Side-chain swaps in a minibinder against protein aau3

The target was protein aau3, with this sequence: MRLTKQTNYAVRMLMYCAANGEKLSRIPEIARAYGVSELFLFKILQPLTRAGLVETVRGRNGGVRLPRPASEITLFDVVKVTEDSFAMAECFEAGEIDCPLVDSCGLNAALRKALNAFFEVLQGYTIDDLVKARPQINFLLGLEEPVRPQTSAA

Its binding site combined a helical surface with neighbouring strands and loops. Facing it was a helical minibinder of 94 residues, which started as: GLEDALRDVFNGIEDLIQIVNNPDAPPSLRGAAAAVLARAFKDHDGSPRDSLAAVRRIRRAARETLRESGSRRARRMLRDFIRALNVAIAELEQ

Predicted complex (target, then binder):
Amino acid sequence: MRLTKQTNYAVRMLMYCAANGEKLSRIPEIARAYGVSELFLFKILQPLTRAGLVETVRGRNGGVRLPRPASEITLFDVVKVTEDSFAMAECFEAGEIDCPLVDSCGLNAALRKALNAFFEVLQGYTIDDLVKARPQINFLLGLEEPVRPQTSAA
Amino acid sequence: GLEDALRDVFNGIEDLIQIVNNPDAPPSLRGAAAAVLARAFKDHDGSPRDSLAAVRRIRRAARETLRESGSRRARRMLRDFIRALNVAIAELEQ
């Protein structure tokens, strides 16, 4: 099982918004911070906005932001939206199953238990946790300017 | 300038996303918006940025969708978006 590039950058987009605090974030700025195309970020934005995980604000000073605190958004919330399928075996898929063990398959039961454990772990991490776990994240994302001496109130 | 032209394109993409996500939007507009986005996003893997290539890709998607659209409202929306895309391409080409 491998999470998609879309899921990875969806989490990164939310981390950027969280690290940017109360400010609106602009897609070109996020793209520059992560070295990825703006069009790819818009592709990711579509399911995130539909699911209410990102808010867009229109206008000259518009952008994107989190609709609620980063501590209230889990990795599971994001992965659930950005991954099309978690079928670890053919028998997880919807439709007819051509397997003689379909009703009491021990392999299916074991794989479902493993998948549930995976989801439980992802529910234990918030976007806020990920931001706080990375020292100097604002500097790494280009959100922080070097400190300059101040000689007067301004 | 270039920044304004690109912003207009990106605002246009955001508008298309909002149309697709709005169940009350006219079906012809939702269908056209969905087709543009599907064509523009198809197989796009986040390659290094090239704004001209990206905007040309979106314009191709919009033009293809326009050729298939019979709705007057959908065609108007697509032509307006293509006009914004043409401005951005001209700015990028100088």
């Amino acid at each position: 099982m491998r999470l998609t590039k879309q899921t990875n950058y969806a989490v990164r987009m939310l981390m950027y918004c969280a690290a940017n605090g109360e400010k609106l974030s602009r897609i070109p700025e996020i793209a520059r911070a992560y070295g990825v195309s703006e069009l790819f970020l818009f592709k990711i934005l579509q399911p995130l906005t539909r699911a209410g995980l990102v808010e867009t604000v229109r206008g000259r000073n518009g952008g994107v932001r989190l609709p609620r605190p980063a501590s209230e958004i889990t990795l599971f919330d994001v992965v659930k939206v950005t991954e099309d399928s978690f079928a670890m075996a053919e028998c997880f898929e919807a439709g007819e199953i051509d397997c003689p063990l379909v009703d009491s398959c021990g392999l299916n039961a074991a794989l479902r238990k493993a998948l549930n454990a995976f989801f439980e772990v992802l529910q234990g991490y918030t976007i806020d946790d990920l931001v706080k776990a990375r020292p100097q994240i604002n500097f790494l994302l280009g959100l922080e300017e070097p400190v300059r001496p101040q000689t007067s109130a301004a | 300038g270039l920044e304004d032209a690109l912003r207009d394109v990106f605002n246009g993409i955001e508008d298309l996303i909002q149309i697709v996500n709005n169940p009350d939007a006219p079906p012809s507009l939702r269908g056209a918006a969905a087709a543009v986005l599907a064509r523009a996003f198809k197989d796009h893997d986040g390659s290094p940025r090239d704004s001209l290539a990206a905007v040309r890709r979106i314009r191709r998607a919009a033009r293809e969708t326009l050729r298939e659209s019979g709705s007057r409202r959908a065609r108007r929306m697509l032509r307006d978006f293509i006009r914004a895309l043409n401005v951005a391409i001209a700015e990028l080409e100088q």

On the target, the helical stretch from Glu38 to Arg50 presented the hydrophobic side chains of Leu39, Phe40 and Phe42, while nearby loops carried Arg26, Arg58 and Arg60. The binder met this surface mainly through its first helix, the end of its second helix and the loop that followed.

Nothing was measured in a lab: both the structures and the effect of each swap came from computer predictions. Each step was made on, and compared with, the best design so far, which we will call the reference.

We began with Phe41→Leu in the binder's second helix. The phenylalanine rested against the target's Leu39, Phe42 and Lys43, and its backbone hydrogen-bonded to that lysine. Predicted binding was weaker. The variant could not be placed reliably on the target, so its contacts were unknown, but leucine may have been too small to cover what the ring had covered.

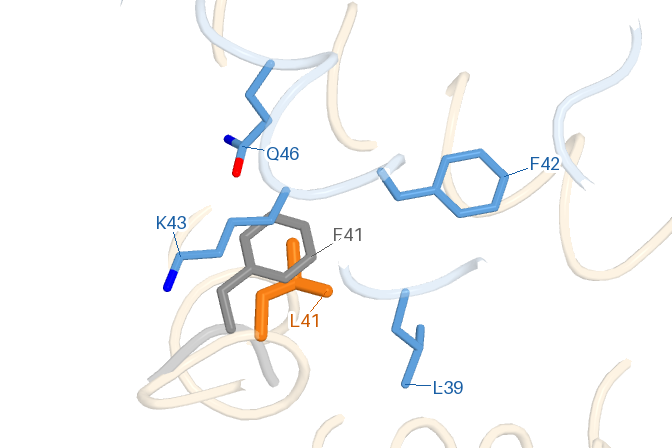
Phe41→Leu beside target Leu39, Phe42, Lys43 and Gln46, with the old side chain in gray, the new one in orange and target residues in blue. Each close-up shows one of several predicted models, with close polar atoms joined by dashes; only those that persist from model to model count as bonds in the text.

Next came Asp45→Pro, in the loop after that helix, where the aspartate's backbone formed a hydrogen bond with target Lys5. This swap was expected to hurt. No dependable bound structure emerged. Proline restricts the backbone, and it perhaps bent the loop away from a useful shape, although losing the aspartate could have mattered just as much.

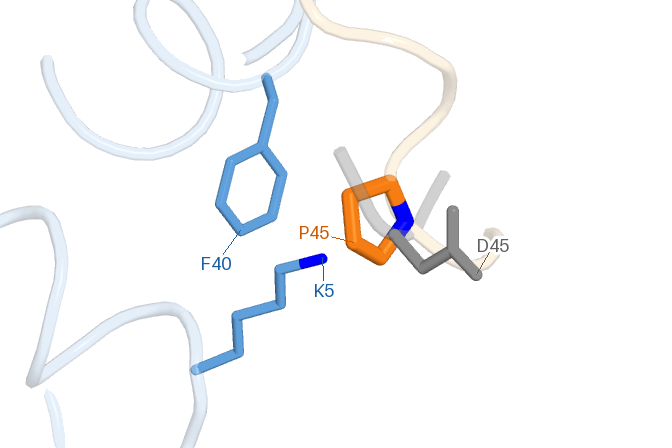
Asp45→Pro laid onto the reference's pose, with target Lys5 and Phe40.

In the binder's first helix, Asn21→Arg replaced a residue that hydrogen-bonded to target Thr49 and lay against target Arg50. The variant had weaker predicted binding, and its position on the target was uncertain. Plausibly it gave up a short polar contact while bringing one positive charge close to another.

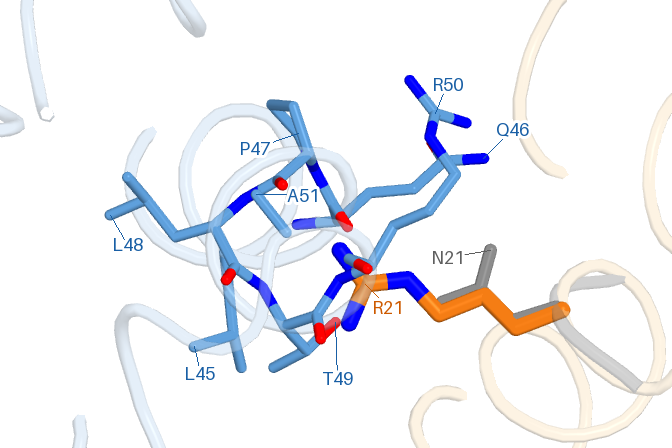
Asn21→Arg superimposed on the reference's pose, near target Gln46, Thr49 and Arg50.

Asp45→Ile returned to the binder loop residue whose backbone bonded to target Lys5. Predicted binding came out weaker, with no trustworthy arrangement to inspect. Isoleucine could in principle make the same backbone bond, which suggested that the aspartate's charge, or the loop shape it allowed, also contributed.

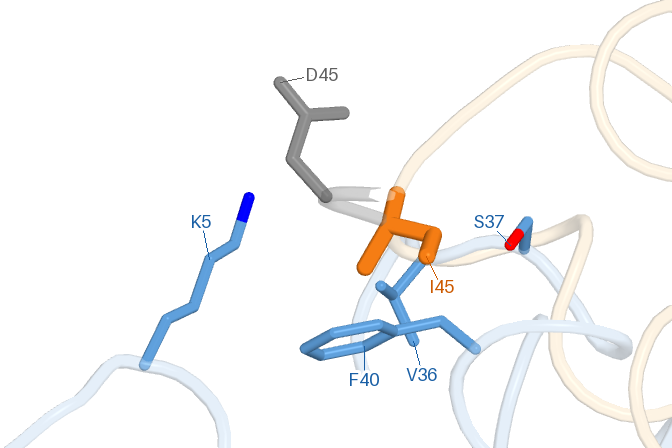
Asp45→Ile overlaid on the reference's pose, with target Lys5, Val36, Ser37 and Phe40.

One position along, Gly46→Lys put a long side chain where the binder had only grazed the target's Lys5, Val36, Ser37 and Phe40. The change was expected to hurt, and the new contacts remained unresolved. Glycine permits turns that other residues resist, so the lysine may have strained the loop, or it may have been repelled by target Lys5.

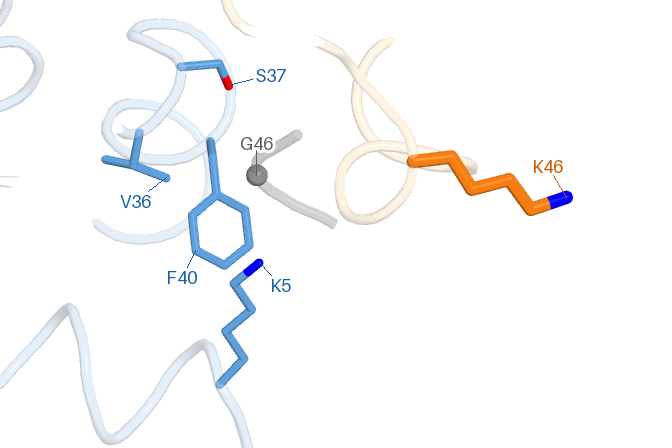
Gly46→Lys laid onto the reference's pose, among target Lys5, Val36, Ser37 and Phe40.

Asp45→Arg then reversed the charge of the binder residue with the backbone bond to target Lys5. Binding was predicted to be weaker, and the starting design remained the reference. The complex was too uncertain to read. Still, proline, isoleucine and arginine had all fallen short here, and the simplest inference was that aspartate itself suited a loop lying beside a lysine.

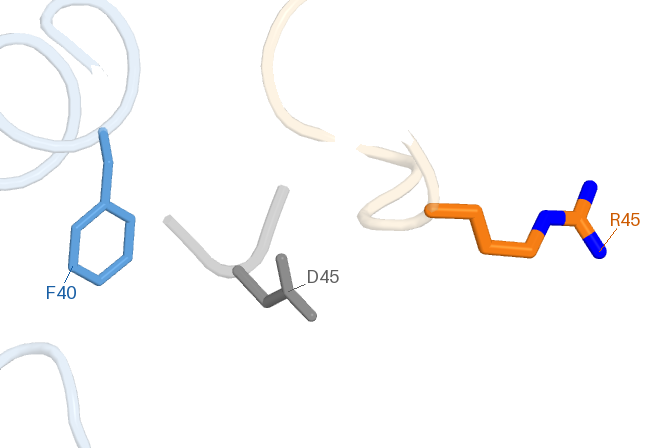
Asp45→Arg superimposed on the reference's pose, next to target Phe40.

Arg7→Asp reversed a charge in the binder's first helix, where the arginine sat close to the similarly charged target Arg60. Predicted binding was stronger. The new aspartate formed a salt bridge with target Arg26, so the swap probably turned repulsion into attraction along this positive edge of the site.

Contacts also shifted farther away. Binder Gly46 gained a backbone-to-backbone hydrogen bond with target Ser37, while binder Phe41 and His44 lost their backbone bonds to target Lys43, and the histidine came off target Phe40. The design with Asp7 became the reference.

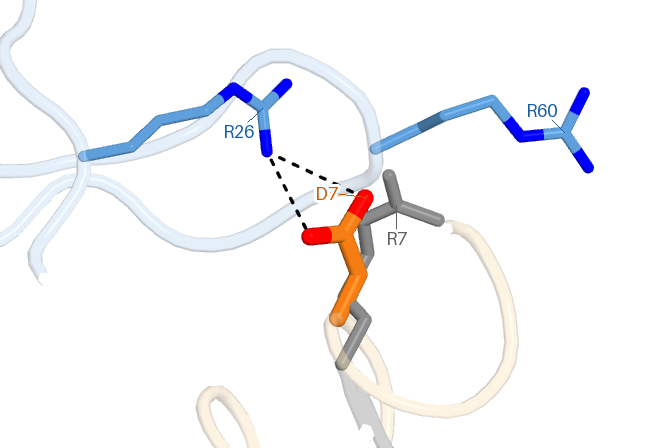
Arg7→Asp with target Arg26 and Arg60.

About a helical turn away, Phe10→Lys replaced a binder ring that leaned on the target's Pro28, Glu38 and Phe42. This was expected to hurt, and the variant found no well-defined placement. A lysine might have paired with that glutamate, but its slender, flexible chain apparently did not make up for the broad surface of the ring.

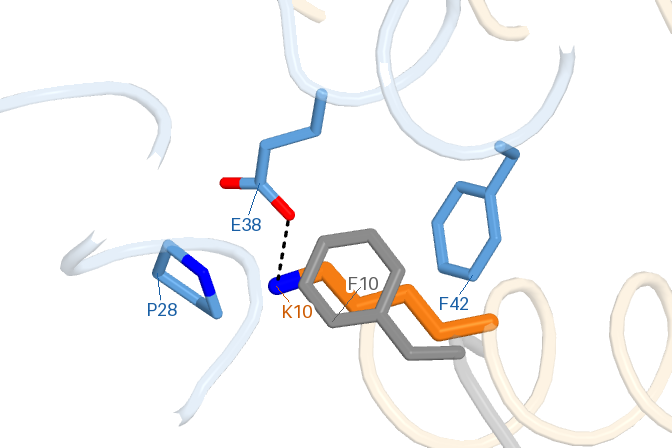
Phe10→Lys beside target Pro28, Glu38 and Phe42.

The following step, Asp15→Gln, changed the binder's salt-bridge partner for target Arg58. Predicted binding weakened. Where the glutamine would sit was unclear, but a neutral amide cannot form a salt bridge, and the lost charge pairing was the likely cost.

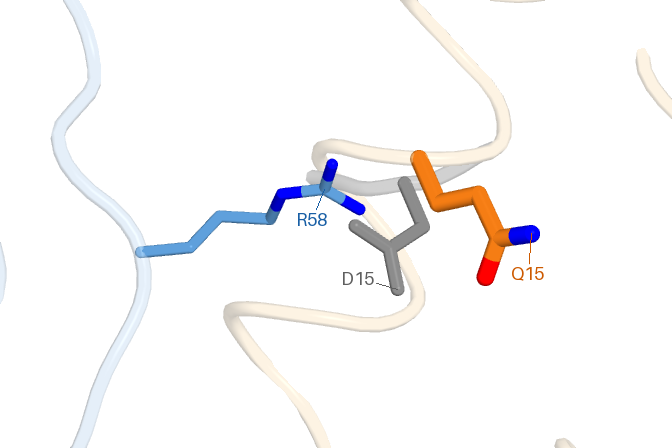
Asp15→Gln opposite target Arg58.

With Asn21→Tyr, we revisited the binder asparagine that bonded to target Thr49 and touched target Arg50. Predicted binding was far weaker, and no reliable contacts could be assigned. Tyrosine and the earlier arginine differ in charge but are both much larger than asparagine, which pointed to a preference for a compact hydrogen-bonding group.

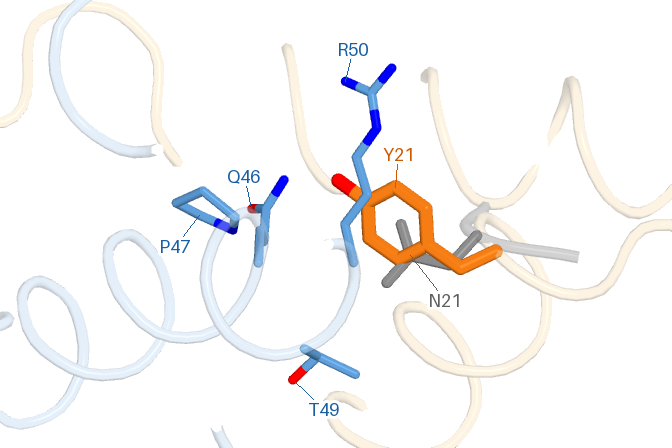
Asn21→Tyr near target Gln46, Pro47, Thr49 and Arg50.

Phe41→Ala shortened the binder side chain lying across the target's Leu39, Phe42 and Lys43 to a methyl group. It was expected to hurt a great deal. Although the variant's bound structure was uncertain, the result agreed with the leucine swap: this patch seemed to need a large hydrophobic face.

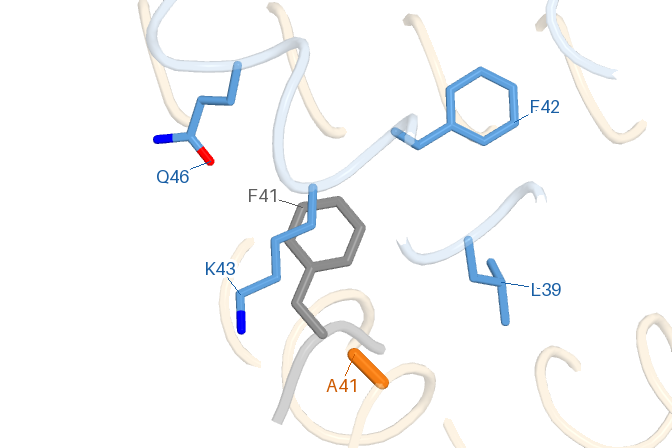
Phe41→Ala with target Leu39, Phe42, Lys43 and Gln46.

Near the beginning of the binder's first helix, Asp4→Tyr altered a residue that only brushed target Arg60. Predicted binding was essentially unchanged. The tyrosine made the same glancing contact, as might be expected at the rim of an interface. Binder Phe41 and His44 regained their backbone bonds to target Lys43 with no evident net benefit, and the swap was not carried forward.

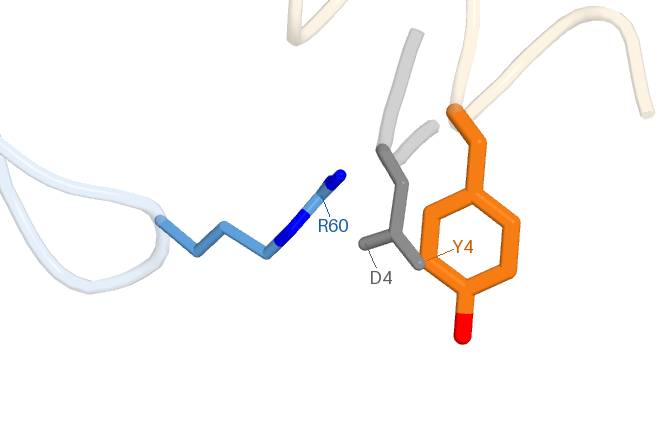
Asp4→Tyr beside target Arg60.

Ala88→Leu lay in the binder's fourth helix, where the alanine had no consistent contact with the target. The prediction was for weaker binding, without a settled placement. The contacts did not explain this, though the larger side chain might have disturbed the packing of the binder's own helices.

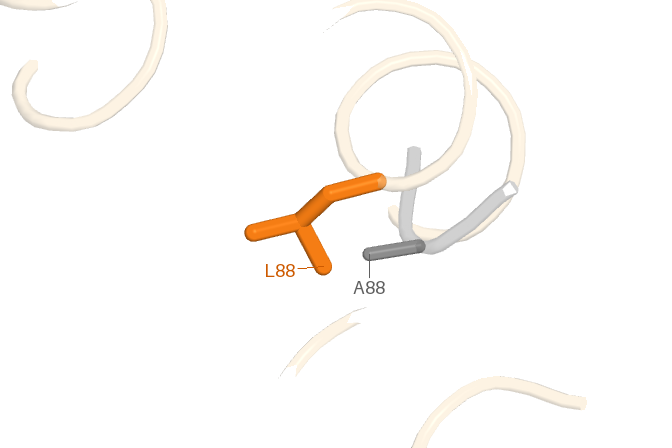
Ala88→Leu, with no target residue close enough to be drawn.

In the binder's second helix, Ala40→Gly removed a methyl group from a residue in light contact with target Leu39. Predicted binding became much weaker, and the complex was poorly defined. So faint a contact hardly accounted for so large an effect. Alanine favors helices and glycine tends to loosen them, so the swap may have unsettled the support for binder Phe41 next door.

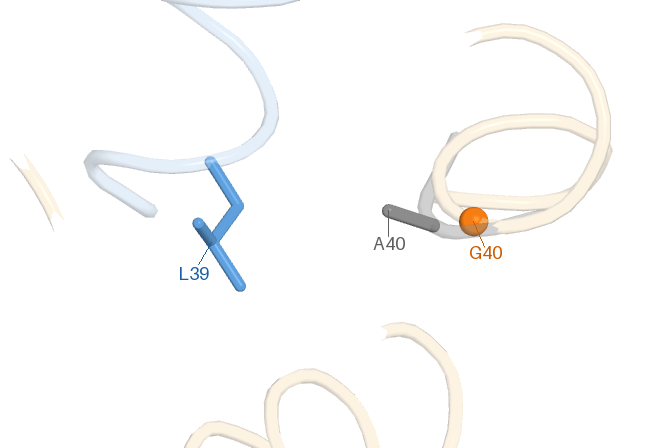
Ala40→Gly next to target Leu39.

Arg49→Trp changed a binder loop residue that, in the current reference, just skimmed target Ser37. The swap was expected to hurt badly. There was no credible bound arrangement to show why. A rigid, bulky ring may have fitted the loop poorly, or the arginine may have helped to hold the loop in shape.

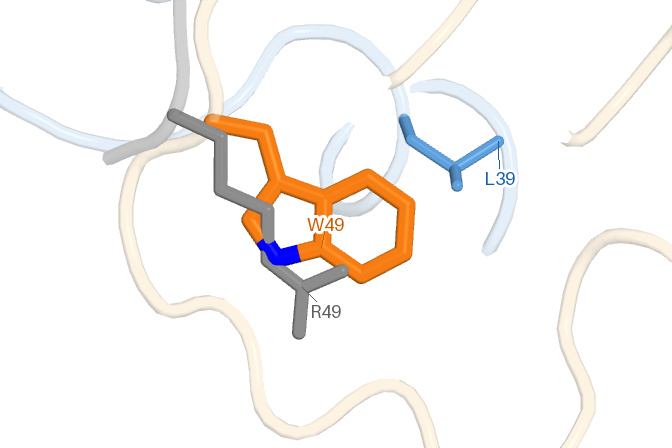
Arg49→Trp with target Leu39.

Back in the binder's first helix, Ile17→Gln replaced a side chain that rested on target Gln46. Weaker binding was predicted, and the new residue's partners could not be established. Even a polar target residue offers carbon atoms to pack against, and isoleucine probably used that surface better than a flexible side chain needing hydrogen bonds of its own.

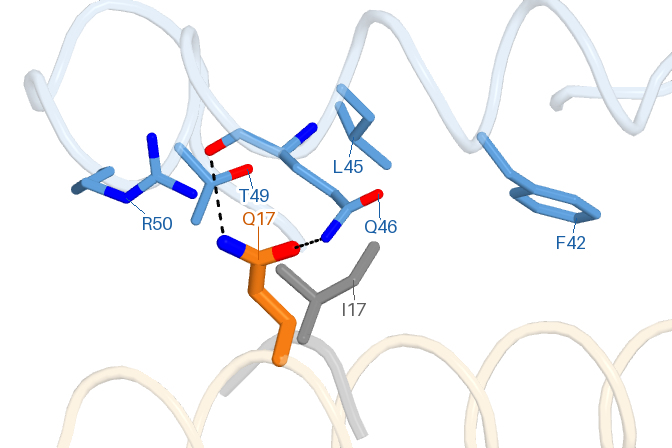
Ile17→Gln among target Phe42, Leu45, Gln46, Thr49 and Arg50.

On the same helix, Glu14→Phe replaced a glutamate that lay against target Thr56. This swap was expected to help. The ring kept that contact and also reached the target's Ile27, Phe42, Leu45, Gly63 and Val64. These residues formed a largely nonpolar pocket, which presumably suited an aromatic ring better than a charged group that is costly to take out of water.

Elsewhere, binder Gln18 gained a hydrogen bond to the backbone of target Thr56, binder Leu37 met target Gln46, and binder His44 returned to target Phe40. Phe14 joined Asp7 in the reference.

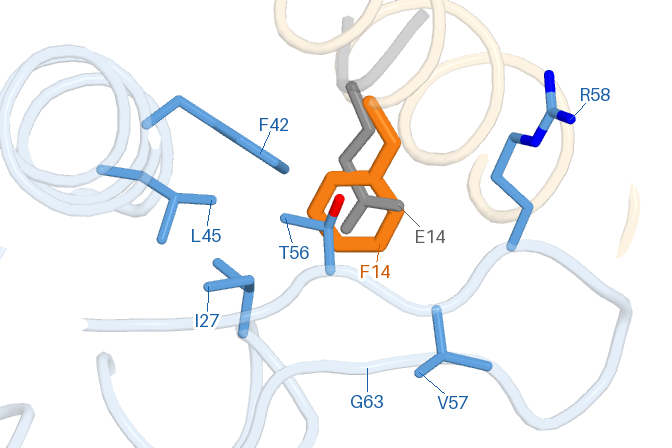
Glu14→Phe surrounded by target Ile27, Phe42, Leu45, Thr56 and Gly63.

Phe10→Arg took us back to the binder ring that contacted the target's Pro28, Glu38 and Phe42. Predicted binding was far stronger, and the swap was kept. The arginine preserved the packing against target Pro28 and Phe42 and added a salt bridge to target Glu38, despite lying near the positive charge of target Arg26. Binder Arg49 also settled against target Val36 and Ser37.

Why had lysine fared differently? Arginine reaches farther and ends in a flat group, so it may have served as both a packing surface and a charge partner. However, lysine had been tried before binder Phe14 was present, so the surrounding design could also have contributed to the difference.

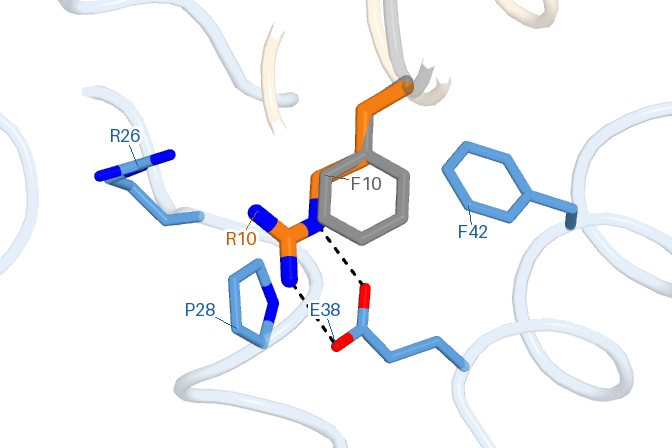
Phe10→Arg beside target Arg26, Pro28, Glu38 and Phe42.

The best design of the series thus carried Arg7→Asp + Phe10→Arg + Glu14→Phe. Its interface was modelled with confidence, and its predicted binding was far stronger than that of the start. Its sequence was: GLEDALDDVRNGIFDLIQIVNNPDAPPSLRGAAAAVLARAFKDHDGSPRDSLAAVRRIRRAARETLRESGSRRARRMLRDFIRALNVAIAELEQ

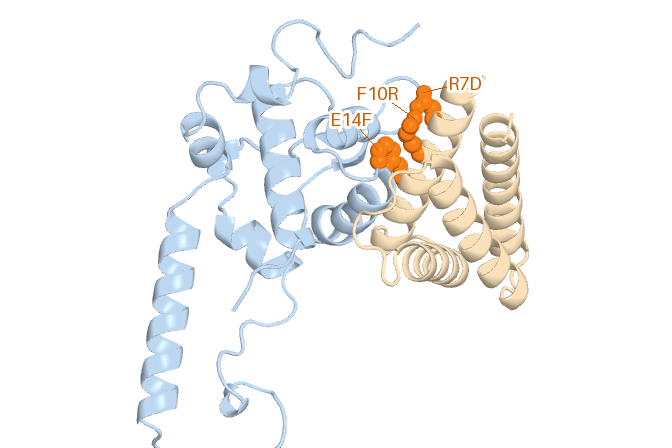
The whole final complex, with the target in pale blue, the binder in pale orange and the side chains that differ from the start as orange spheres.

So what did this target want from a binder? The predictions favored aromatic rings at binder positions 14 and 41, the first in the pocket by target Ile27, Phe42 and Val64, and the second across target Leu39, Phe42 and Lys43. Binder Ile13, Ile17 and Ile58 extended the packing, though of these only Ile17 was tested.

Around that core, the predictions favored charges matched to their local partners: binder Asp7 with target Arg26, binder Asp15 with target Arg58, and binder Arg10 with target Glu38. They also favored a compact asparagine at binder position 21, bonded to target Thr49, and a binder loop that kept Asp45, Gly46 and Arg49 near target Lys5 and Ser37.

On the binder, the things to avoid were a positive charge at position 7, lysine at 10, a neutral amide at 15 or 17, bulky residues at 21 and smaller ones at 41. The predictions also argued against glycine at 40, lysine at 46, tryptophan at 49 and leucine at 88, so having little contact with the target did not make a position free to change.